Mutational analysis of a minibinder against decarboxylase AgnL1

The target is decarboxylase AgnL1 from Paecilomyces divaricatus.

Target sequence: MPDASEIPPPPPGAPGTQFLCLTICGYRRPGMSEEDYRHHMTQVSAPMTQDLMVKYGVKRWTMVHNTSETRALMSRLFDHQMTQLADFDCFSQVVFESVEEYRRMKEDAWYQEHLVGDHEKFADTQRSRMTLGWITELIRDGKVVKGTQ

Starting binder sequence: SLREELEKLIKENPLIKKYDDKLKLEIVAGSFNDGTPVLLVNIEAKNLTEEQKEILFKRAIKIAKAFVKKQKKDVVVLLSFDEKVASIDKNTN

In silico complex, binder last:
């Protein structure tokens, strides 16, 4: 008989779940190209960090890099009422259930030894902004998520 | 205004003017977080070949580069020509 543990859990943000999303709105370090910034974050920093995040219960980790090309595409998205543009270079979003587990991850010796110093290699940390909020998934893989509040 | 100046430069360019009846131009003025002016330029073409679109796109970029470089303040132009896009500031070659 199938084991209930073989049924995948619902994704974060599905109806009936409570998941937090921490969003870091970042700027690249002065003098760093947008290509090097994205490369370092996705190909150097993220691989160093992924296992630690899984260890501490992170459910999803995504990055949005706002490049010259994607910014230019905004010119096809006219909205006469929206004339103020955010200029962050990246939104890094981490989804988790527990603020305490996230805090423990940042207190982990590995994090302190290897990741804090790495952040200075790509981030203009003085300009970074941070938010924490509830994530709700409304459309998944092109389909409406039913029961959304 | 910066929007009106750029619009005039694009519309009055001899090459672009030749295709007036096949182009739709829209420009919106905005700004970034730090107050830097941004011009969002959308150009849509109808009944043009891909070769013609490429030529006109490159001309629009050239106009935008010259426009940005002559401004006393930093200005950014975010340009689209159908699916083709470019971001232009004072450092764009």
């Amino acid at each position: 008989m199938p084991d209930a543990s073989e049924i995948p859990p619902p994704p974060p943000g599905a109806p009936g779940t409570q998941f937090l999303c921490l969003t870091i709105c970042g700027y690249r370090r002065p003098g760093m190209s947008e290509e090097d910034y994205r490369h370092h974050m996705t190909q150097v920093s993220a691989p160093m960090t992924q296992d630690l995040m899984v260890k501490y219960g992170v459910k999803r980790w995504t990055m949005v890099h706002n490049t010259s090309e994607t910014r230019a595409l905004m010119s096809r998205l006219f909205d006469h009422q929206m004339t103020q543009l955010a200029d962050f270079d990246c939104f890094s979003q981490v989804v988790f259930e527990s603020v305490e587990e996230y805090r423990r991850m940042k207190e982990d010796a590995w994090y302190q030894e290897h990741l804090v110093g790495d952040h200075e290699k790509f981030a203009d940390t003085q300009r970074s902004r941070m938010t924490l909020g509830w994530i709700t998934e409304l459309i998944r893989d092109g389909k409406v998520v039913k029961g959304t509040q | 205004s910066l929007r009106e100046e750029l619009e005039k430069l694009i519309k009055e360019n001899p090459l672009i003017k030749k295709y007036d009846d096949k182009l739709k131009l829209e420009i919106v003025a905005g700004s970034f977080n730090d107050g830097t002016p941004v011009l969002l330029v959308n150009i849509e073409a109808k009944n043009l070949t891909e070769e013609q679109k490429e030529i006109l796109f490159k001309r629009a970029i050239k106009i935008a580069k010259a426009f940005v470089k002559k401004q006393k303040k930093d200005v950014v132009v975010l340009l689209s020509f159908d699916e083709k896009v470019a971001s232009i500031d004072k450092n764009t070659n």

All structures and binding outcomes described here are computed predictions, with no experimental measurement behind them.

The first round mutates binder Val85 to Trp. The valine, on the fourth strand, rests against Glu69, Ala72 and Leu73 of a target helix. The predicted effect on binding is unfavorable. The variant cannot be placed reliably on the target, perhaps because an indole is too bulky for this surface.

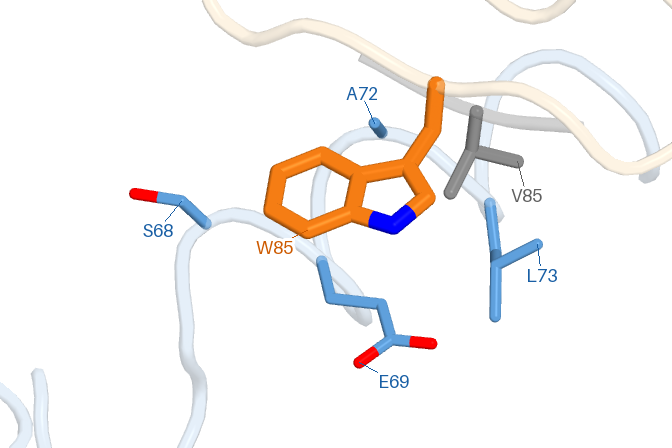
Binder Val85 (gray) to Trp (orange), with target Ser68, Glu69, Ala72 and Leu73 in blue. Throughout, dashed lines are the polar contacts of just the one model drawn; the discussion ignores those that don't recur across predictions.

Round two changes binder Phe32 to Trp, Asn33 to Ile and Glu83 to Gln. The phenylalanine touches target Leu85 and Asp87, the asparagine hydrogen-bonds from a loop to target Tyr27 and Asp87, and the glutamate grazes target Arg76. The variant is predicted to bind about as well, and is not retained. The tryptophan additionally reaches target Met74 and Ala86, while the isoleucine exchanges side-chain hydrogen bonds for contact with target Phe88. Added packing may offset lost polar contacts.

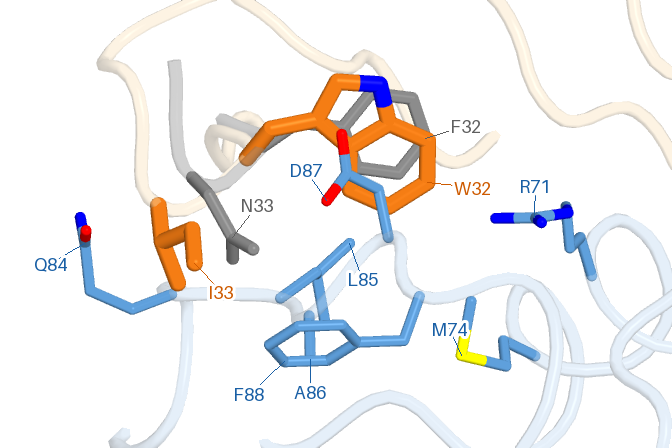
Binder Phe32 to Trp and Asn33 to Ile, with target Met74, Leu85, Asp87 and Phe88.

Round three combines binder Gly30 to Ser, Asn33 to Phe and Glu83 to Asp, replacing the same loop residues and a glycine that skims target Thr83. With these in place, modelled engagement is about equal to that of the working design, which stays unchanged. The serine bonds to the backbone of target Thr83 and the phenylalanine meets target Gln84 and Ala86, again suggesting an even trade.

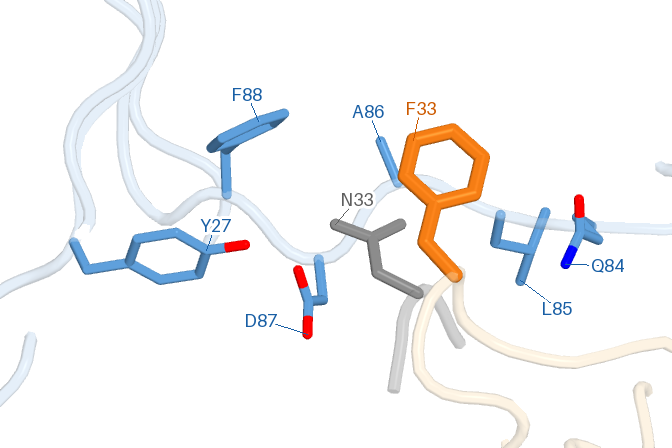
Binder Asn33 to Phe, with target Tyr27, Gln84, Ala86 and Asp87.

Round four introduces binder Val28 to Tyr, Ser31 to Thr and Ser87 to Glu. On the first strand, the valine touches target Phe78, and Ser31 bonds to target Gln84 and the backbone of Thr83 and Leu85; binder Ser87 meets target Ser68. The computed effect is favorable, and this becomes the working design. The tyrosine adds packing and a hydrogen bond with target His80, the threonine keeps the backbone pairing, and the glutamate bonds to target Ser68 and forms a salt bridge with Arg71, despite nearby target Glu34. The ring and the charge are both plausible contributors, but neither is tested alone.

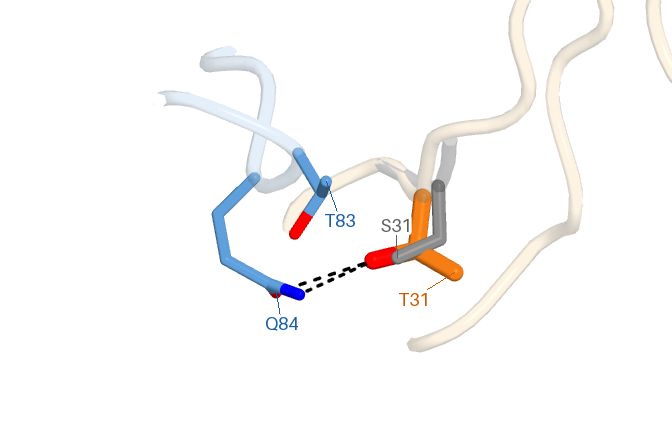
Binder Ser31 to Thr, with target Thr83 and Gln84.

Round five returns binder Tyr28 to Val and Thr31 to Ser, and changes Phe32 to Tyr. The outgoing residues contact the target loop from Phe78 to Asp87. The variant is predicted to bind far worse, and no dependable complex emerges. Because the starting design accommodates both restored residues, suspicion falls on the new hydroxyl, though this is unproven.

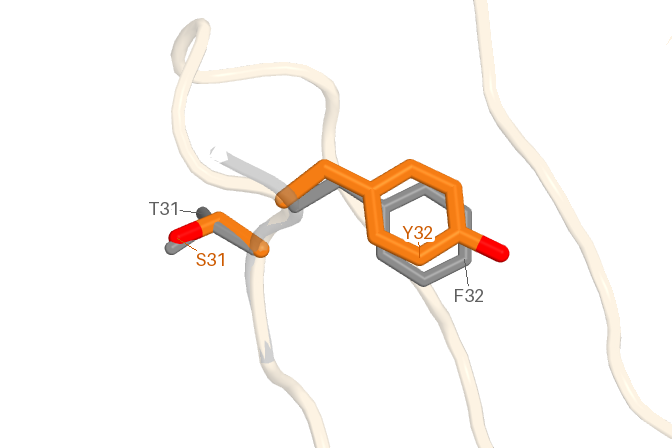
Binder Phe32 to Tyr and Thr31 to Ser, with the old binder superposed on the new pose.

Round six mutates binder Leu40 to Ser, on the second strand, where the leucine lies against target Met74, Ser75, Phe78 and Leu85. With serine in place, the target is expected to be engaged less well. The serine bonds to the backbone of target Ser75 but reaches neither Met74 nor Leu85, so a hydrogen bond apparently cannot repay the lost hydrophobic packing.

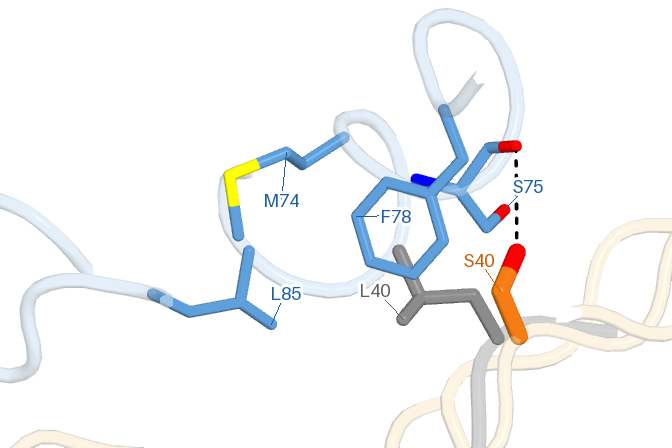
Binder Leu40 to Ser, with target Met74, Ser75, Phe78 and Leu85.

Round seven changes binder Thr31 to Gly, Asn33 to Ser and Leu78 to Ile. The first two hydrogen-bond to the target loop, and the leucine, on the third strand, covers target Arg71 and Ala72. The predicted effect is strongly unfavorable. No trustworthy arrangement is found; a looser strand, a shorter polar side chain or altered branching could each contribute.

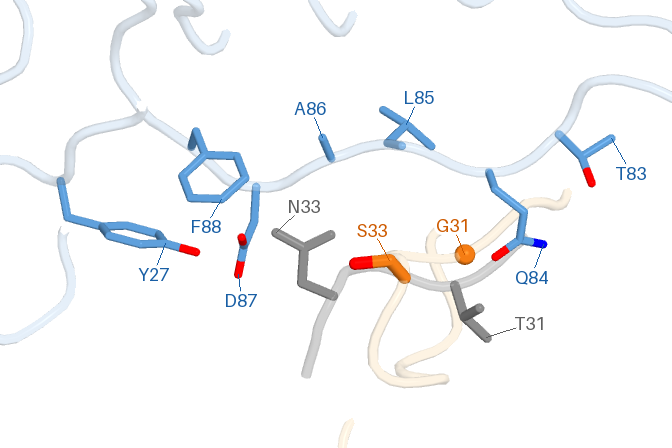
Binder Asn33 to Ser and Thr31 to Gly, with target Tyr27, Thr83, Leu85 and Asp87.

Round eight mutates binder Ala86 to Lys, at a fourth-strand position that only brushes target Ala72. The variant is predicted to bind better and becomes the working design. The lysine is equally peripheral, while binder Asn33 gains a backbone hydrogen bond with target Asp87 and binder Tyr28 loses its bond to target His80. These contacts do not readily explain the gain.

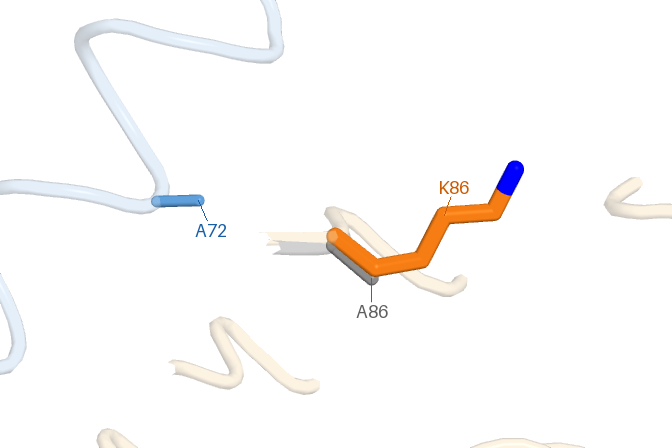
Binder Ala86 to Lys, with target Ala72.

Round nine tests binder Leu78 to Ile alone, opposite target Arg71 and Ala72. With isoleucine in place, modelled engagement is far poorer, and the binder's placement is uncertain. As the residues are isomers, shape is the likely cause, with branching near the backbone fitting the target helix badly. This mutation could by itself account for round seven.

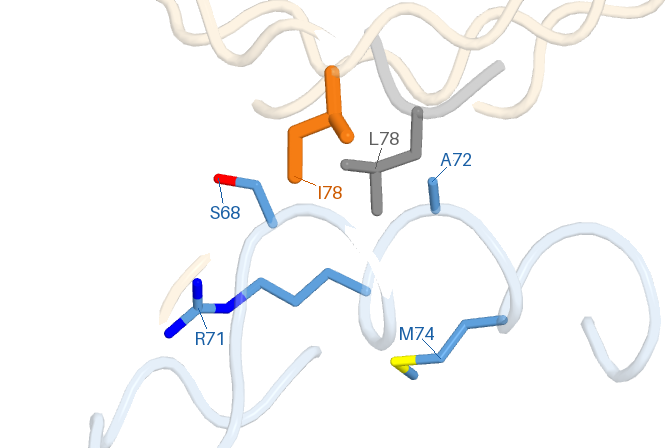
Binder Leu78 to Ile, with target Ser68, Arg71, Ala72 and Met74.

Round ten combines binder Phe32 to Trp, Asp34 to Trp and Val85 to Met. The phenylalanine touches target Leu85 and Asp87, the aspartate lies near the like-charged target Asp87, and the valine meets the target helix. The computed effect is strongly unfavorable. Yet binder Trp32 spreads to target Arg71, Met74 and Ala86, binder Trp34 reaches target Arg129, and the methionine keeps the valine's partners. The contacts give no clear cause, though the combined bulk may strain the fit.

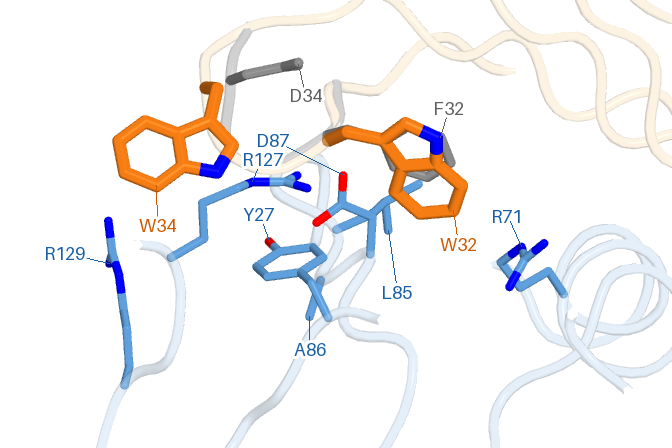
Binder Phe32 to Trp and Asp34 to Trp, with target Arg71, Leu85, Asp87 and Arg129.

Round eleven changes binder Tyr28 to Glu, Asn33 to Leu and Leu40 to Phe. The tyrosine lies along target Phe78, Asp79 and His80, the asparagine bonds to target Tyr27 and Asp87, and the leucine occupies the patch around target Met74. The variant is predicted to bind worse. The glutamate retains only target Phe78 and the new leucine cannot form side-chain hydrogen bonds, while the phenylalanine keeps its position's partners. Any of the three could be responsible.

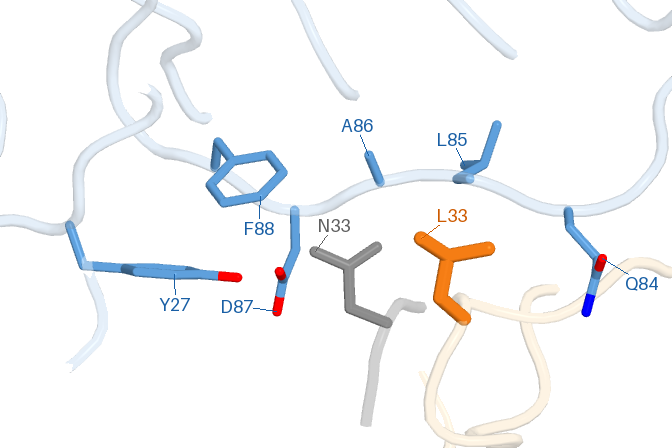
Binder Asn33 to Leu, with target Tyr27, Gln84, Ala86 and Asp87.

Round twelve isolates binder Leu40 to Phe, against target Met74, Ser75, Phe78 and Leu85. With the ring in place, the target is expected to be engaged less well. These partners remain, but binder Asn33 loses its bond to target Tyr27, suggesting that the larger side chain shifts the neighboring interface.

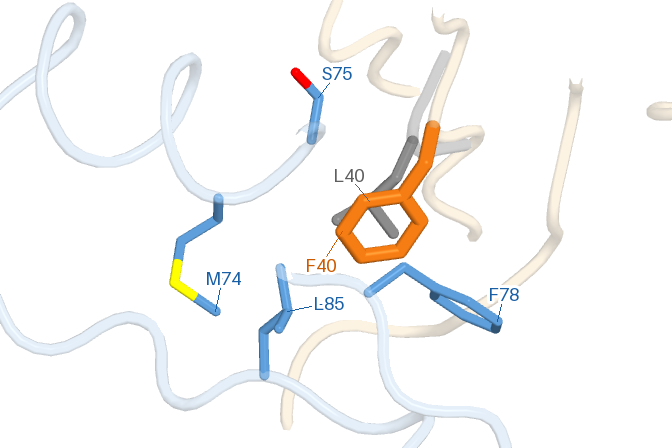
Binder Leu40 to Phe, with target Met74, Ser75, Phe78 and Leu85.

Round thirteen mutates binder Ala29 to Val, on the first strand, in marginal contact with target Phe78 and Thr83. The predicted effect is slightly favorable, and the mutation joins the working design. The valine merely grazes target Thr83, so the small gain may reflect its preference for strand conformations.

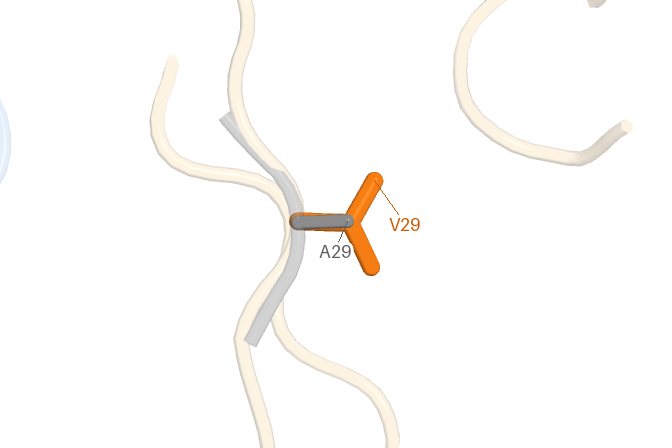
Binder Ala29 to Val, with no target residue near enough to draw.

Round fourteen changes binder Leu78 to Met, again at the contact with target Arg71 and Ala72. The variant is predicted to bind worse. The methionine keeps both partners and adds target Met74, but its flexible chain may cost more to order or fit less snugly.

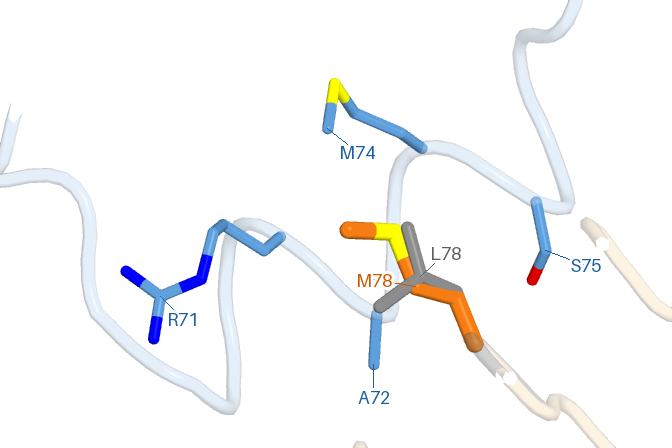
Binder Leu78 to Met, with target Arg71, Ala72, Met74 and Ser75.

Round fifteen changes binder Phe32 to Val, Val38 to Ile and Leu40 to Val, all at positions touching target Leu85. With these in place, modelled engagement is far poorer. The first two keep their partners, but binder Val40 falls short of target Met74 and Leu85. The resemblance to round six suggests underpacking, although no mutation is isolated here.

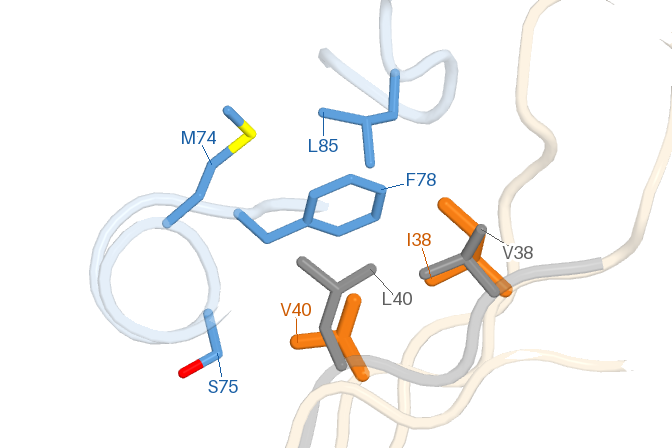
Binder Leu40 to Val and Val38 to Ile, with target Met74, Ser75, Phe78 and Leu85.

Round sixteen combines binder Tyr28 to Lys, Asn33 to Ser and Lys86 to Ile. The tyrosine contacts target Phe78 and His80, the asparagine bonds to target Tyr27 and Asp87, and the lysine skims target Ala72. The computed effect is strongly unfavorable. The new lysine misses target His80, the serine bonds only through its backbone to target Leu85, and the isoleucine remains peripheral. A weaker hold on the target loop is a plausible explanation.

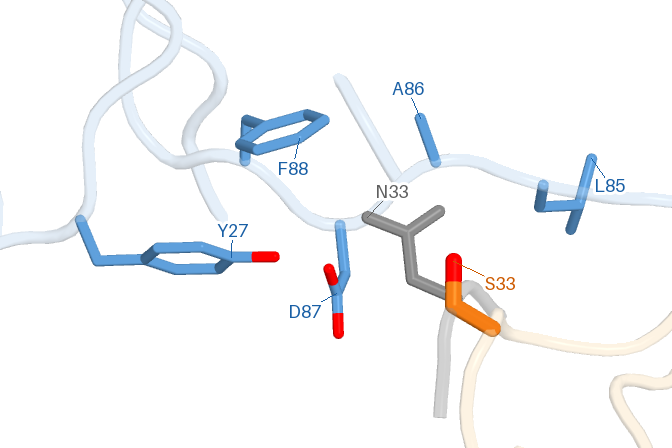
Binder Asn33 to Ser, with target Tyr27, Leu85 and Asp87.

The best design overall is that of round thirteen, carrying Val28 to Tyr, Ala29 to Val, Ser31 to Thr, Ala86 to Lys and Ser87 to Glu. It is predicted to bind far better than the starting design, with moderate confidence in the modelled interface.

Final binder sequence: SLREELEKLIKENPLIKKYDDKLKLEIYVGTFNDGTPVLLVNIEAKNLTEEQKEILFKRAIKIAKAFVKKQKKDVVVLLSFDEKVKEIDKNTN

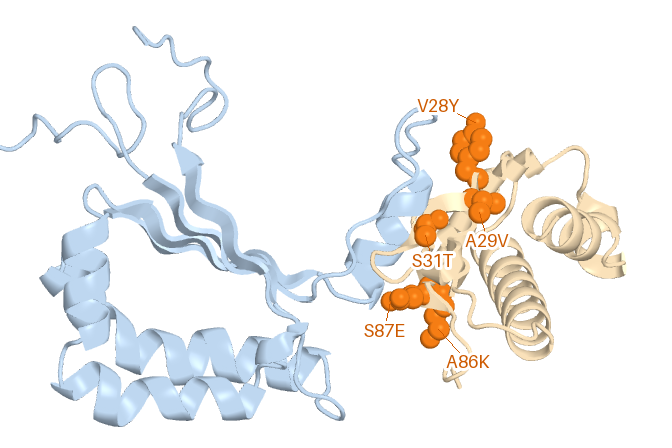
The final complex, with the target pale blue, the binder pale orange and side chains that differ from the start as orange spheres.

Against this target, the predictions favor closely fitted hydrophobic side chains. The clearest cases are leucine at binder position 40, against target Met74, Phe78 and Leu85, and leucine at binder position 78, against target Arg71 and Ala72. A compact valine at binder position 85 also suits the target helix. Along the target loop, the favored design pairs backbones through binder Thr31, packs with binder Phe32 and Val38, and uses binder Asn33 to bond to target Tyr27 and Asp87, although some combinations tolerate replacing that asparagine.

The predictions also favor, as a set with Thr31, binder Tyr28 beside target Phe78 and His80 and binder Glu87 opposite target Arg71. Binder Lys86 and, slightly, Val29 help with little direct contact. They argue against a small polar residue or an aromatic ring at binder position 40, isoleucine or methionine at 78, and tryptophan at 85, and against choosing any side chain simply because it touches more of the target.